Nanobody mutations against an LprI family lysozyme inhibitor

The target is a lysozyme inhibitor LprI family protein from Acinetobacter baumannii.

Target sequence: MNECYKKEVQKSDKKIMQVYTNYKNTLSANEQKNLLEVQRSWISYKMKQCNFEVASYGTIAGQLHAQCMINMNNRRINELKYMQDCGLESSSNFCMNYRPA

Starting nanobody, numbered sequentially along the chain: QVQLVESGGGLVQAGGSLRLSCAASGFTFDTAYFWWYRQAPGKEREWVAAIFGSGGSTWYADSVKGRFTISRDNAKNTVYLQMNSLKPEDTAVYYCNVIAIGLGGLSGDYWGQGTQVTVSA

The predicted pose of the binder on its target:
């Protein structure tokens, strides 16, 4: 089995942590604390979701699990970037209520 | 069988240091994320630190940031928590945790038995 997907998960994890940190640094201290708890909960959800998705696939589960992790990270990266861009606009938070699907 | 075994706890004076170890087996180690939690008597378990997969990014609770360092040695299937500048409020049982697929293909949270850390004033 080719192990390049393990390196791709590592790169993906590094990217989401950078995006998270960039957004966190734009927030007040209380908002940073709240974002940390949200992100911790999301990471737990991601791990359980990806475990669920691959539990029935047997020997190819490692590659499929890695793909799930990367895909979930990519969607979360888009969410975090959107929230950061929303906070840079006017004081209104209406754009948070209309985030893209 | 997923197994996590913590060691390295003990009694230490405030300002001192300890290094905890978590030896892991029974699942794929390299891409697994690991957490350290702690629980003081009469309190709920609280998150302390996390380390992501191979080469992993690290993440800390505010109460320990700058004092604790989580690391991993993939060759030894072991996760470490280096605890410096210890305070009496760090007194707790420390647990290693992983979300993994165990026997029978069941995903779940797996925990070690814990190691006691006691910090005297």

All structures and binding effects here are computed predictions, untested by experiment.

1. Would the F52G, G55D variant be preferred over the starting sequence for engaging the target? Prediction: No, the parent binds far better and is kept. In CDR2, Phe52 packs against target Asp13 and Met17, while Gly55 grazes target Gln10. The variant has no reliable pose. Removing the ring or adding a carboxylate near this acidic patch could each be responsible.

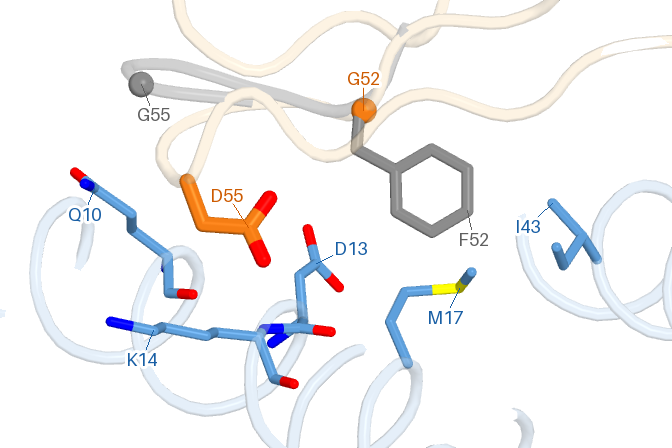
F52G and G55D overlaid on the parent's pose near target Gln10, Asp13 and Met17, with old side chains gray, new ones orange and target residues blue. These views use one predicted model apiece and draw its polar contacts as dashes; the text goes by what most predictions agree on, which may be fewer bonds.

2. Is binding tighter, looser or the same with S54Y and G102P? Prediction: Tighter, and this becomes the parent sequence. Ser54 in CDR2 only brushes target Gln10. Tyr54 packs against target Tyr5, Lys6, Val9, His65 and Ala66, hydrogen-bonds to His65 and makes a backbone hydrogen bond with Gln10. Filling this site plausibly outweighs binder Tyr33's lost contacts with target Ile43 and Lys46. CDR3 position 102 has no steady contact either way, though proline may stiffen the loop.

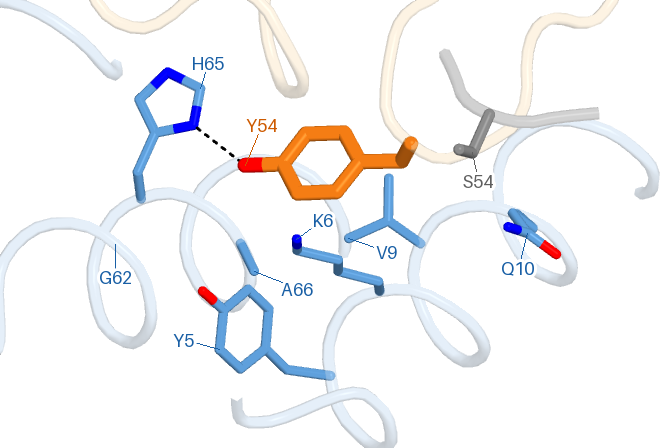
S54Y among target Tyr5, Lys6, Val9, Gln10, His65 and Ala66.

3. Suppose Y54W, I99F and D109I are introduced. What happens to binding? Prediction: It weakens greatly, so the parent stays. No dependable pose emerges. Two larger side chains replace Tyr54 and CDR3's Ile99, which rests on target Ser44, Met47 and Lys48. Isoleucine also cannot reproduce Asp109's salt bridge to target Lys48. Crowding and lost charge pairing are both possible causes.

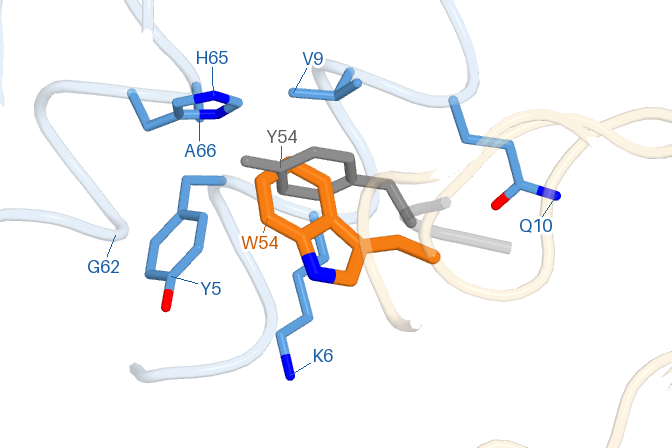
Y54W beside target Tyr5, Lys6, Val9 and His65.

4. Is the I99L, S107G pair deleterious to binding? Prediction: Yes, and it is dropped. Leu99 keeps target Ser44 and Met47 but loses the packing on Lys48. CDR3 position 107 only skims the target as either serine or glycine. New contacts elsewhere, including binder Leu106 on the target's Phe52, apparently do not compensate. Glycine may loosen the loop, but neither mutation is isolated.

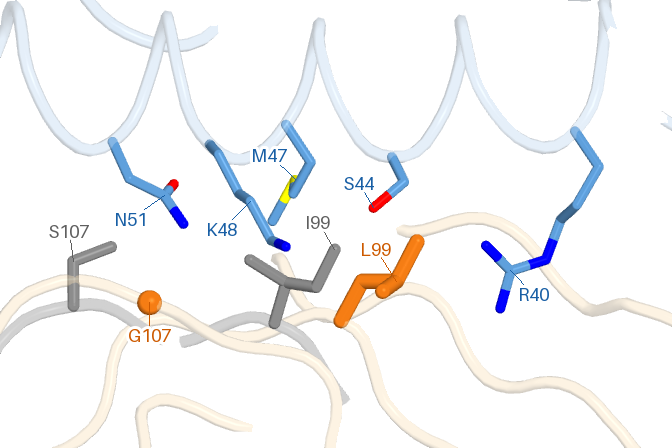
I99L and S107G near target Ser44, Met47, Lys48 and Asn51.

5. Is the S57I, I101G variant a gain, a loss or neutral for binding? Prediction: Neutral, so the parent stands. Ser57 in CDR2 has no steady partner, whereas Ile57 packs on target Asp13, Lys14 and Met17. In CDR3, Gly101 trades faint contacts with target Asn51 and Ala55 for a backbone hydrogen bond to Asn51. Binder Ile99 loses its packing on target Lys48, so gains and losses may cancel.

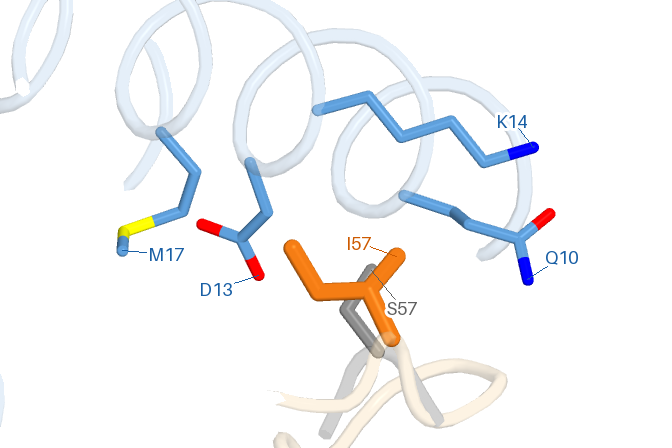
S57I beside target Asp13, Lys14 and Met17.

6. Would the D30E, Y33F, D109A variant be preferred over the parent sequence? Prediction: No, the parent binds far better. In CDR1, the longer Glu30 forms a salt bridge with target Lys6. However, Phe33 lacks the hydroxyl that bonds to target Asp13, Ala109 gives up the bridge to target Lys48, and the pose shifts. One new polar link seems a poor exchange for two established ones.

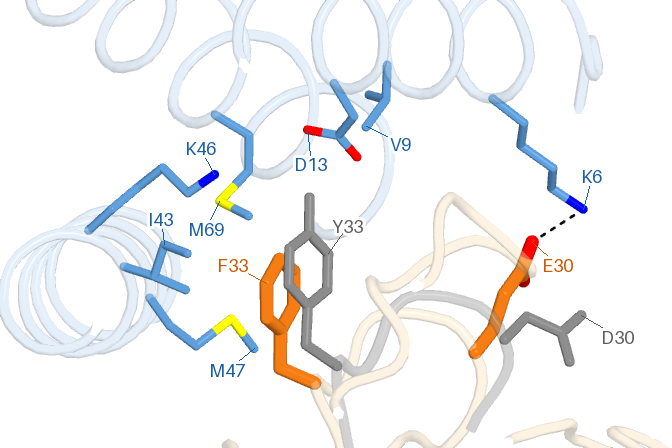
D30E and Y33F near target Lys6, Asp13, Ile43 and Met47.

7. What is the verdict on F52Y with I99D: tighter, looser or the same? Prediction: Much looser, and both are discarded. Tyr52 keeps target Asp13 but loses Met17. Asp99 leaves target Met47 and Lys48, forming a salt bridge with Arg40 and a hydrogen bond with Ser44. The binder shifts, and its Trp47, Tyr54 and Trp59 each lose a contact. The new polar bonds probably cannot repay the disturbed packing.

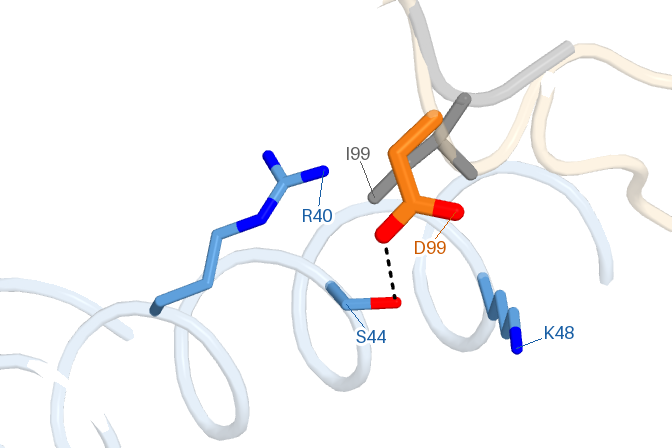
I99D near target Arg40, Ser44 and Lys48, with the parent overlaid on the new pose.

8. What happens to binding if Y33F and W35Y enter CDR1? Prediction: It probably weakens, leaving the parent in place. Phe33 still packs on target Met47 and Met69 and adds Ile43, but cannot hydrogen-bond to Asp13. The smaller Tyr35 hardly reaches target Ile43, which Trp35 packs against. Either loss could matter.

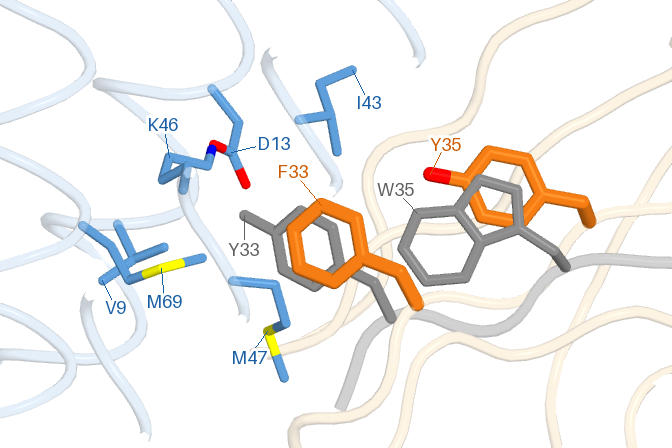
Y33F and W35Y near target Asp13, Ile43, Met47 and Met69.

9. Are W35I and Y54W together deleterious? Prediction: Yes, severely, and neither is kept. The variant lacks a credible pose. Isoleucine may fall short of target Ile43, where Trp35 rests. Tryptophan, bulkier and without a hydroxyl, may fit poorly where Tyr54 bonds to target His65, though it again arrives with another change.

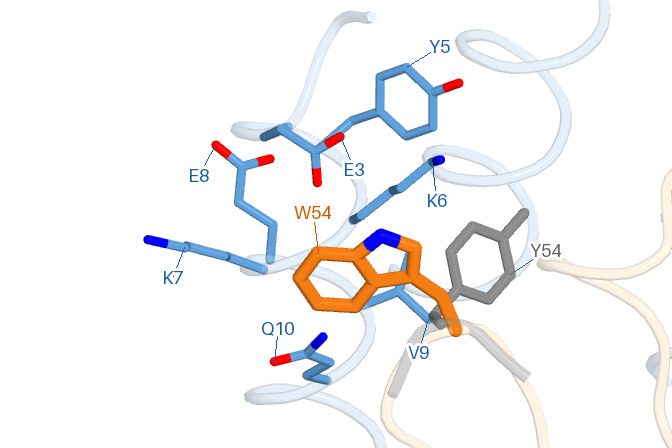
Y54W overlaid on the parent's pose near target Tyr5, Lys6, Val9 and Gln10.

10. Does Y54V with G55T count as a gain, a loss or neutral? Prediction: A large loss, so the parent remains. No convincing pose is found. Valine is probably too short to span Tyr54's site between target Val9 and His65. Threonine may restrict a backbone shape that Gly55 permits beside target Gln10.

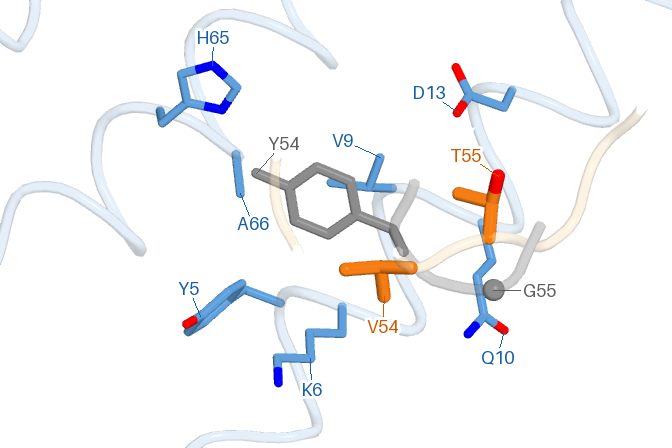
Y54V and G55T overlaid on the parent's pose near target Val9, Gln10 and His65.

11. Would the G55Q, W59Y, D109E variant engage the target better than the parent sequence? Prediction: No, the parent binds far better. The variant's placement is unresolved. Trp59 in CDR2 covers target Met17, Tyr20, Leu36, Gln39, Arg40 and Ile43, a broad patch for tyrosine to fill. Glu109 keeps the charge that pairs with target Lys48 but changes its reach, and position 55 again loses glycine. The causes cannot be separated.

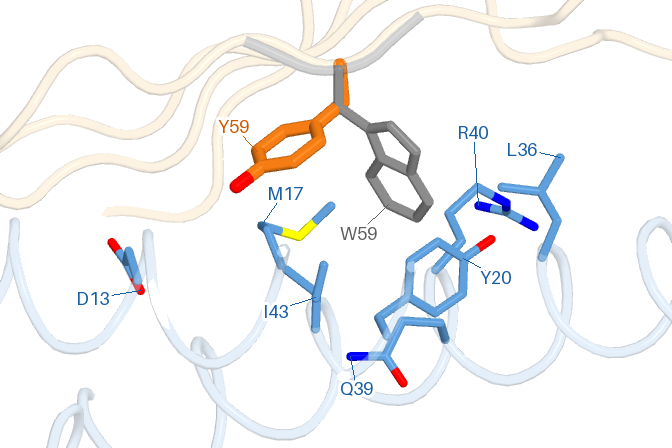
W59Y overlaid on the parent's pose among target Met17, Tyr20, Leu36, Gln39, Arg40 and Ile43.

12. Do F52L, Y54D and S107G make binding tighter, looser or the same? Prediction: Much looser, and all are dropped. Leu52 retains target Met17 but not Asp13, Asp54 packs only on target Gln10, and Gly107 remains marginal. The pose shifts, and binder Trp47 and Trp59 both lose target Arg40. Removing two aromatic rings plausibly leaves CDR2 poorly seated.

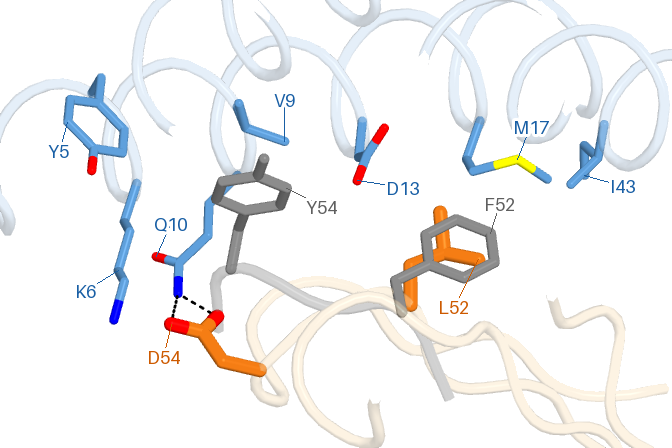
F52L and Y54D near target Val9, Gln10, Asp13 and Met17.

13. Suppose T31Y and S57I are introduced. How does binding respond? Prediction: It likely improves, making this the parent sequence. Thr31 in CDR1 merely grazes target Met47, while Tyr31 packs on target His65. Ile57 again covers target Asp13, Lys14 and Met17. Binder Tyr33 regains target Ile43 and Lys46, although Tyr54 loses target Ala66 and its bond to His65. The added packing probably helps, but Ile57 gives no net gain in variant 5, so it cannot take sole credit.

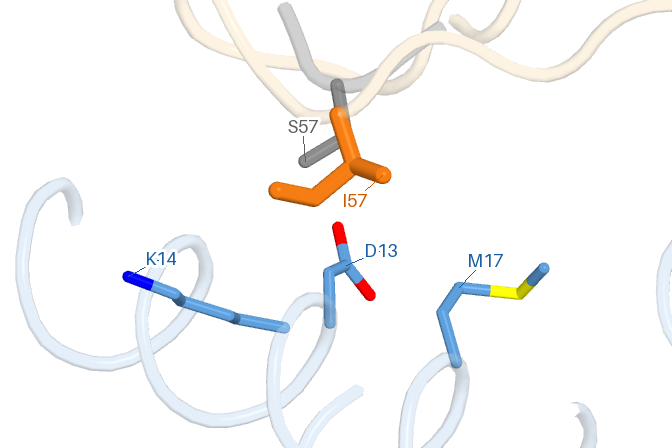
S57I against target Asp13, Lys14 and Met17.

14. Is T28D with F52L deleterious to binding? Prediction: Yes, strongly, so the parent is retained. CDR1 position 28 has no steady contact before or after. Leu52 keeps target Met17 and loses Asp13. This small contact change does not fully explain the drop, but every replacement of Phe52 so far accompanies a large predicted loss, suggesting that its shape matters.

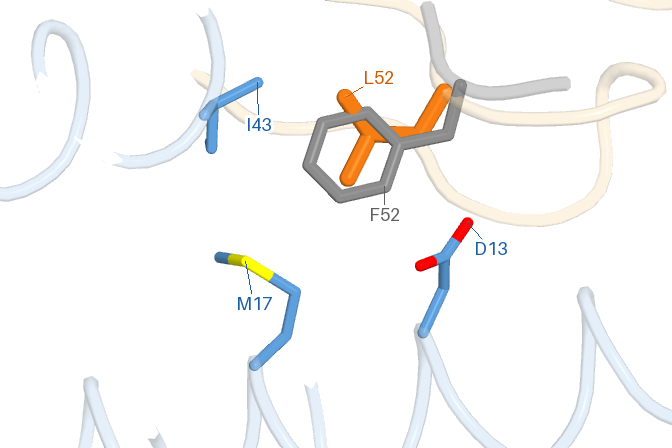
F52L near target Asp13, Met17 and Ile43.

15. On the current parent, is I99L with S107G a gain, a loss or neutral? Prediction: A loss, and the pair is discarded. Leu99 again lets go of target Lys48, and Gly107 forfeits the hydrogen bond that Ser107 now makes to target Asn51. Binder Asp109 also loses its bridge to target Lys48, suggesting a weaker grip by CDR3.

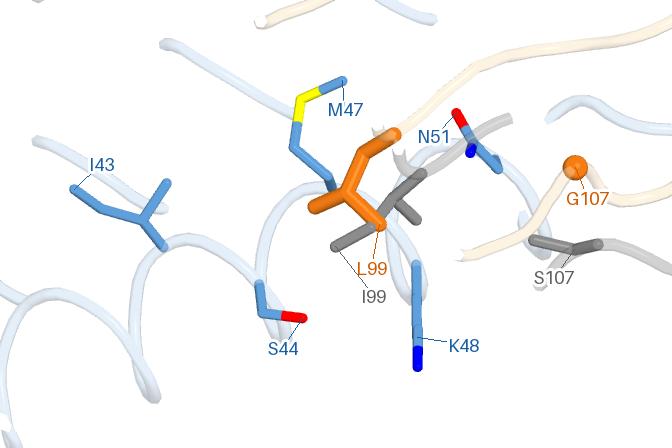
I99L and S107G beside target Met47, Lys48 and Asn51.

16. Would the T28D, I99L, I101G variant be preferred over the parent sequence? Prediction: Yes, it binds better and is carried forward. Previously idle, position 28 forms a salt bridge with target Lys6 as binder Asp30 loses its own and nears the like-charged target Glu3. Leu99 exchanges target Lys48 for Ile43, while Gly101 gives up packing on target Asn51 and Ala55. Binder Tyr31 gains target Lys6 and Val9 as Tyr54 loses Val9 and its backbone bond to Gln10. All three mutations also appear in variants that fail to improve, so the benefit seems to depend on context.

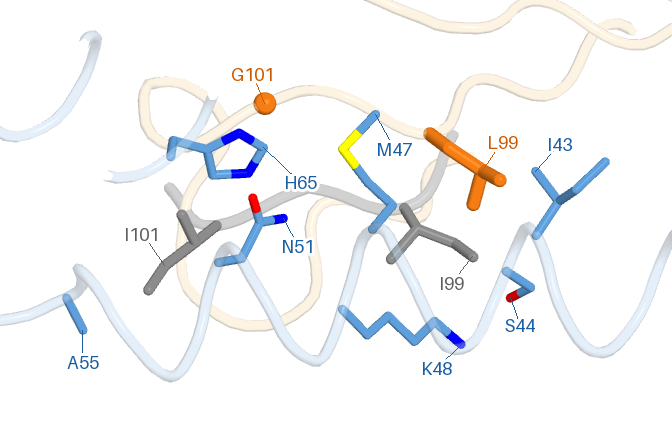
I99L and I101G near target Ile43, Ser44, Met47, Lys48 and Asn51.

Variant 16 is the best design overall, carrying T28D, T31Y, S54Y, S57I, I99L, I101G and G102P. Its modeled interface is confident, and it is predicted to bind far better than the start.

Final sequence: QVQLVESGGGLVQAGGSLRLSCAASGFDFDYAYFWWYRQAPGKEREWVAAIFGYGGITWYADSVKGRFTISRDNAKNTVYLQMNSLKPEDTAVYYCNVLAGPLGGLSGDYWGQGTQVTVSA

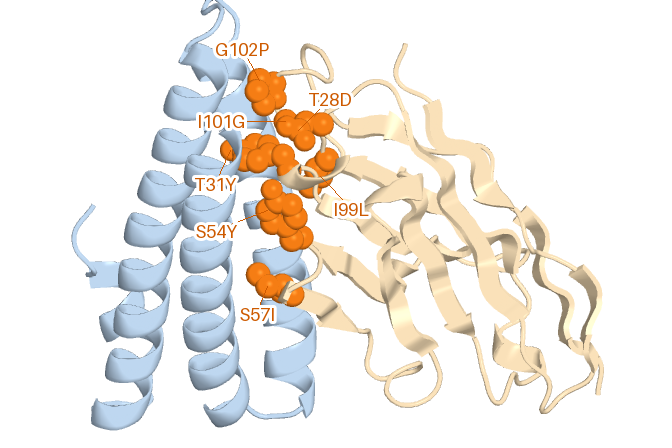
The final complex, with the target pale blue, the binder pale orange and side chains that differ from the start as orange spheres.

For this target, the predictions favor aromatic side chains spread across its helices. Binder Trp59, Trp47 and Trp35 together cover target Met17, Leu36, Arg40 and Ile43, with Phe52 also on Met17. Tyrosine suits positions 31, 33 and 54, probably because it both packs and hydrogen-bonds. In the final model, they bond to target His65, to Asp13 and Lys46, and to Glu3, respectively.

Aliphatic side chains fit at 57, over target Met17, and at 99, over target Met47. Aspartates at 28 and 109 pair with target Lys6 and Lys48. The predictions argue against replacing Phe52, Tyr54, Gly55 or Asp109, removing Tyr33's hydroxyl, shrinking Trp35 or Trp59, placing aspartate or phenylalanine at 99, or using glycine at 107. Each of these warnings rests on combined mutations, so individual effects remain inferences.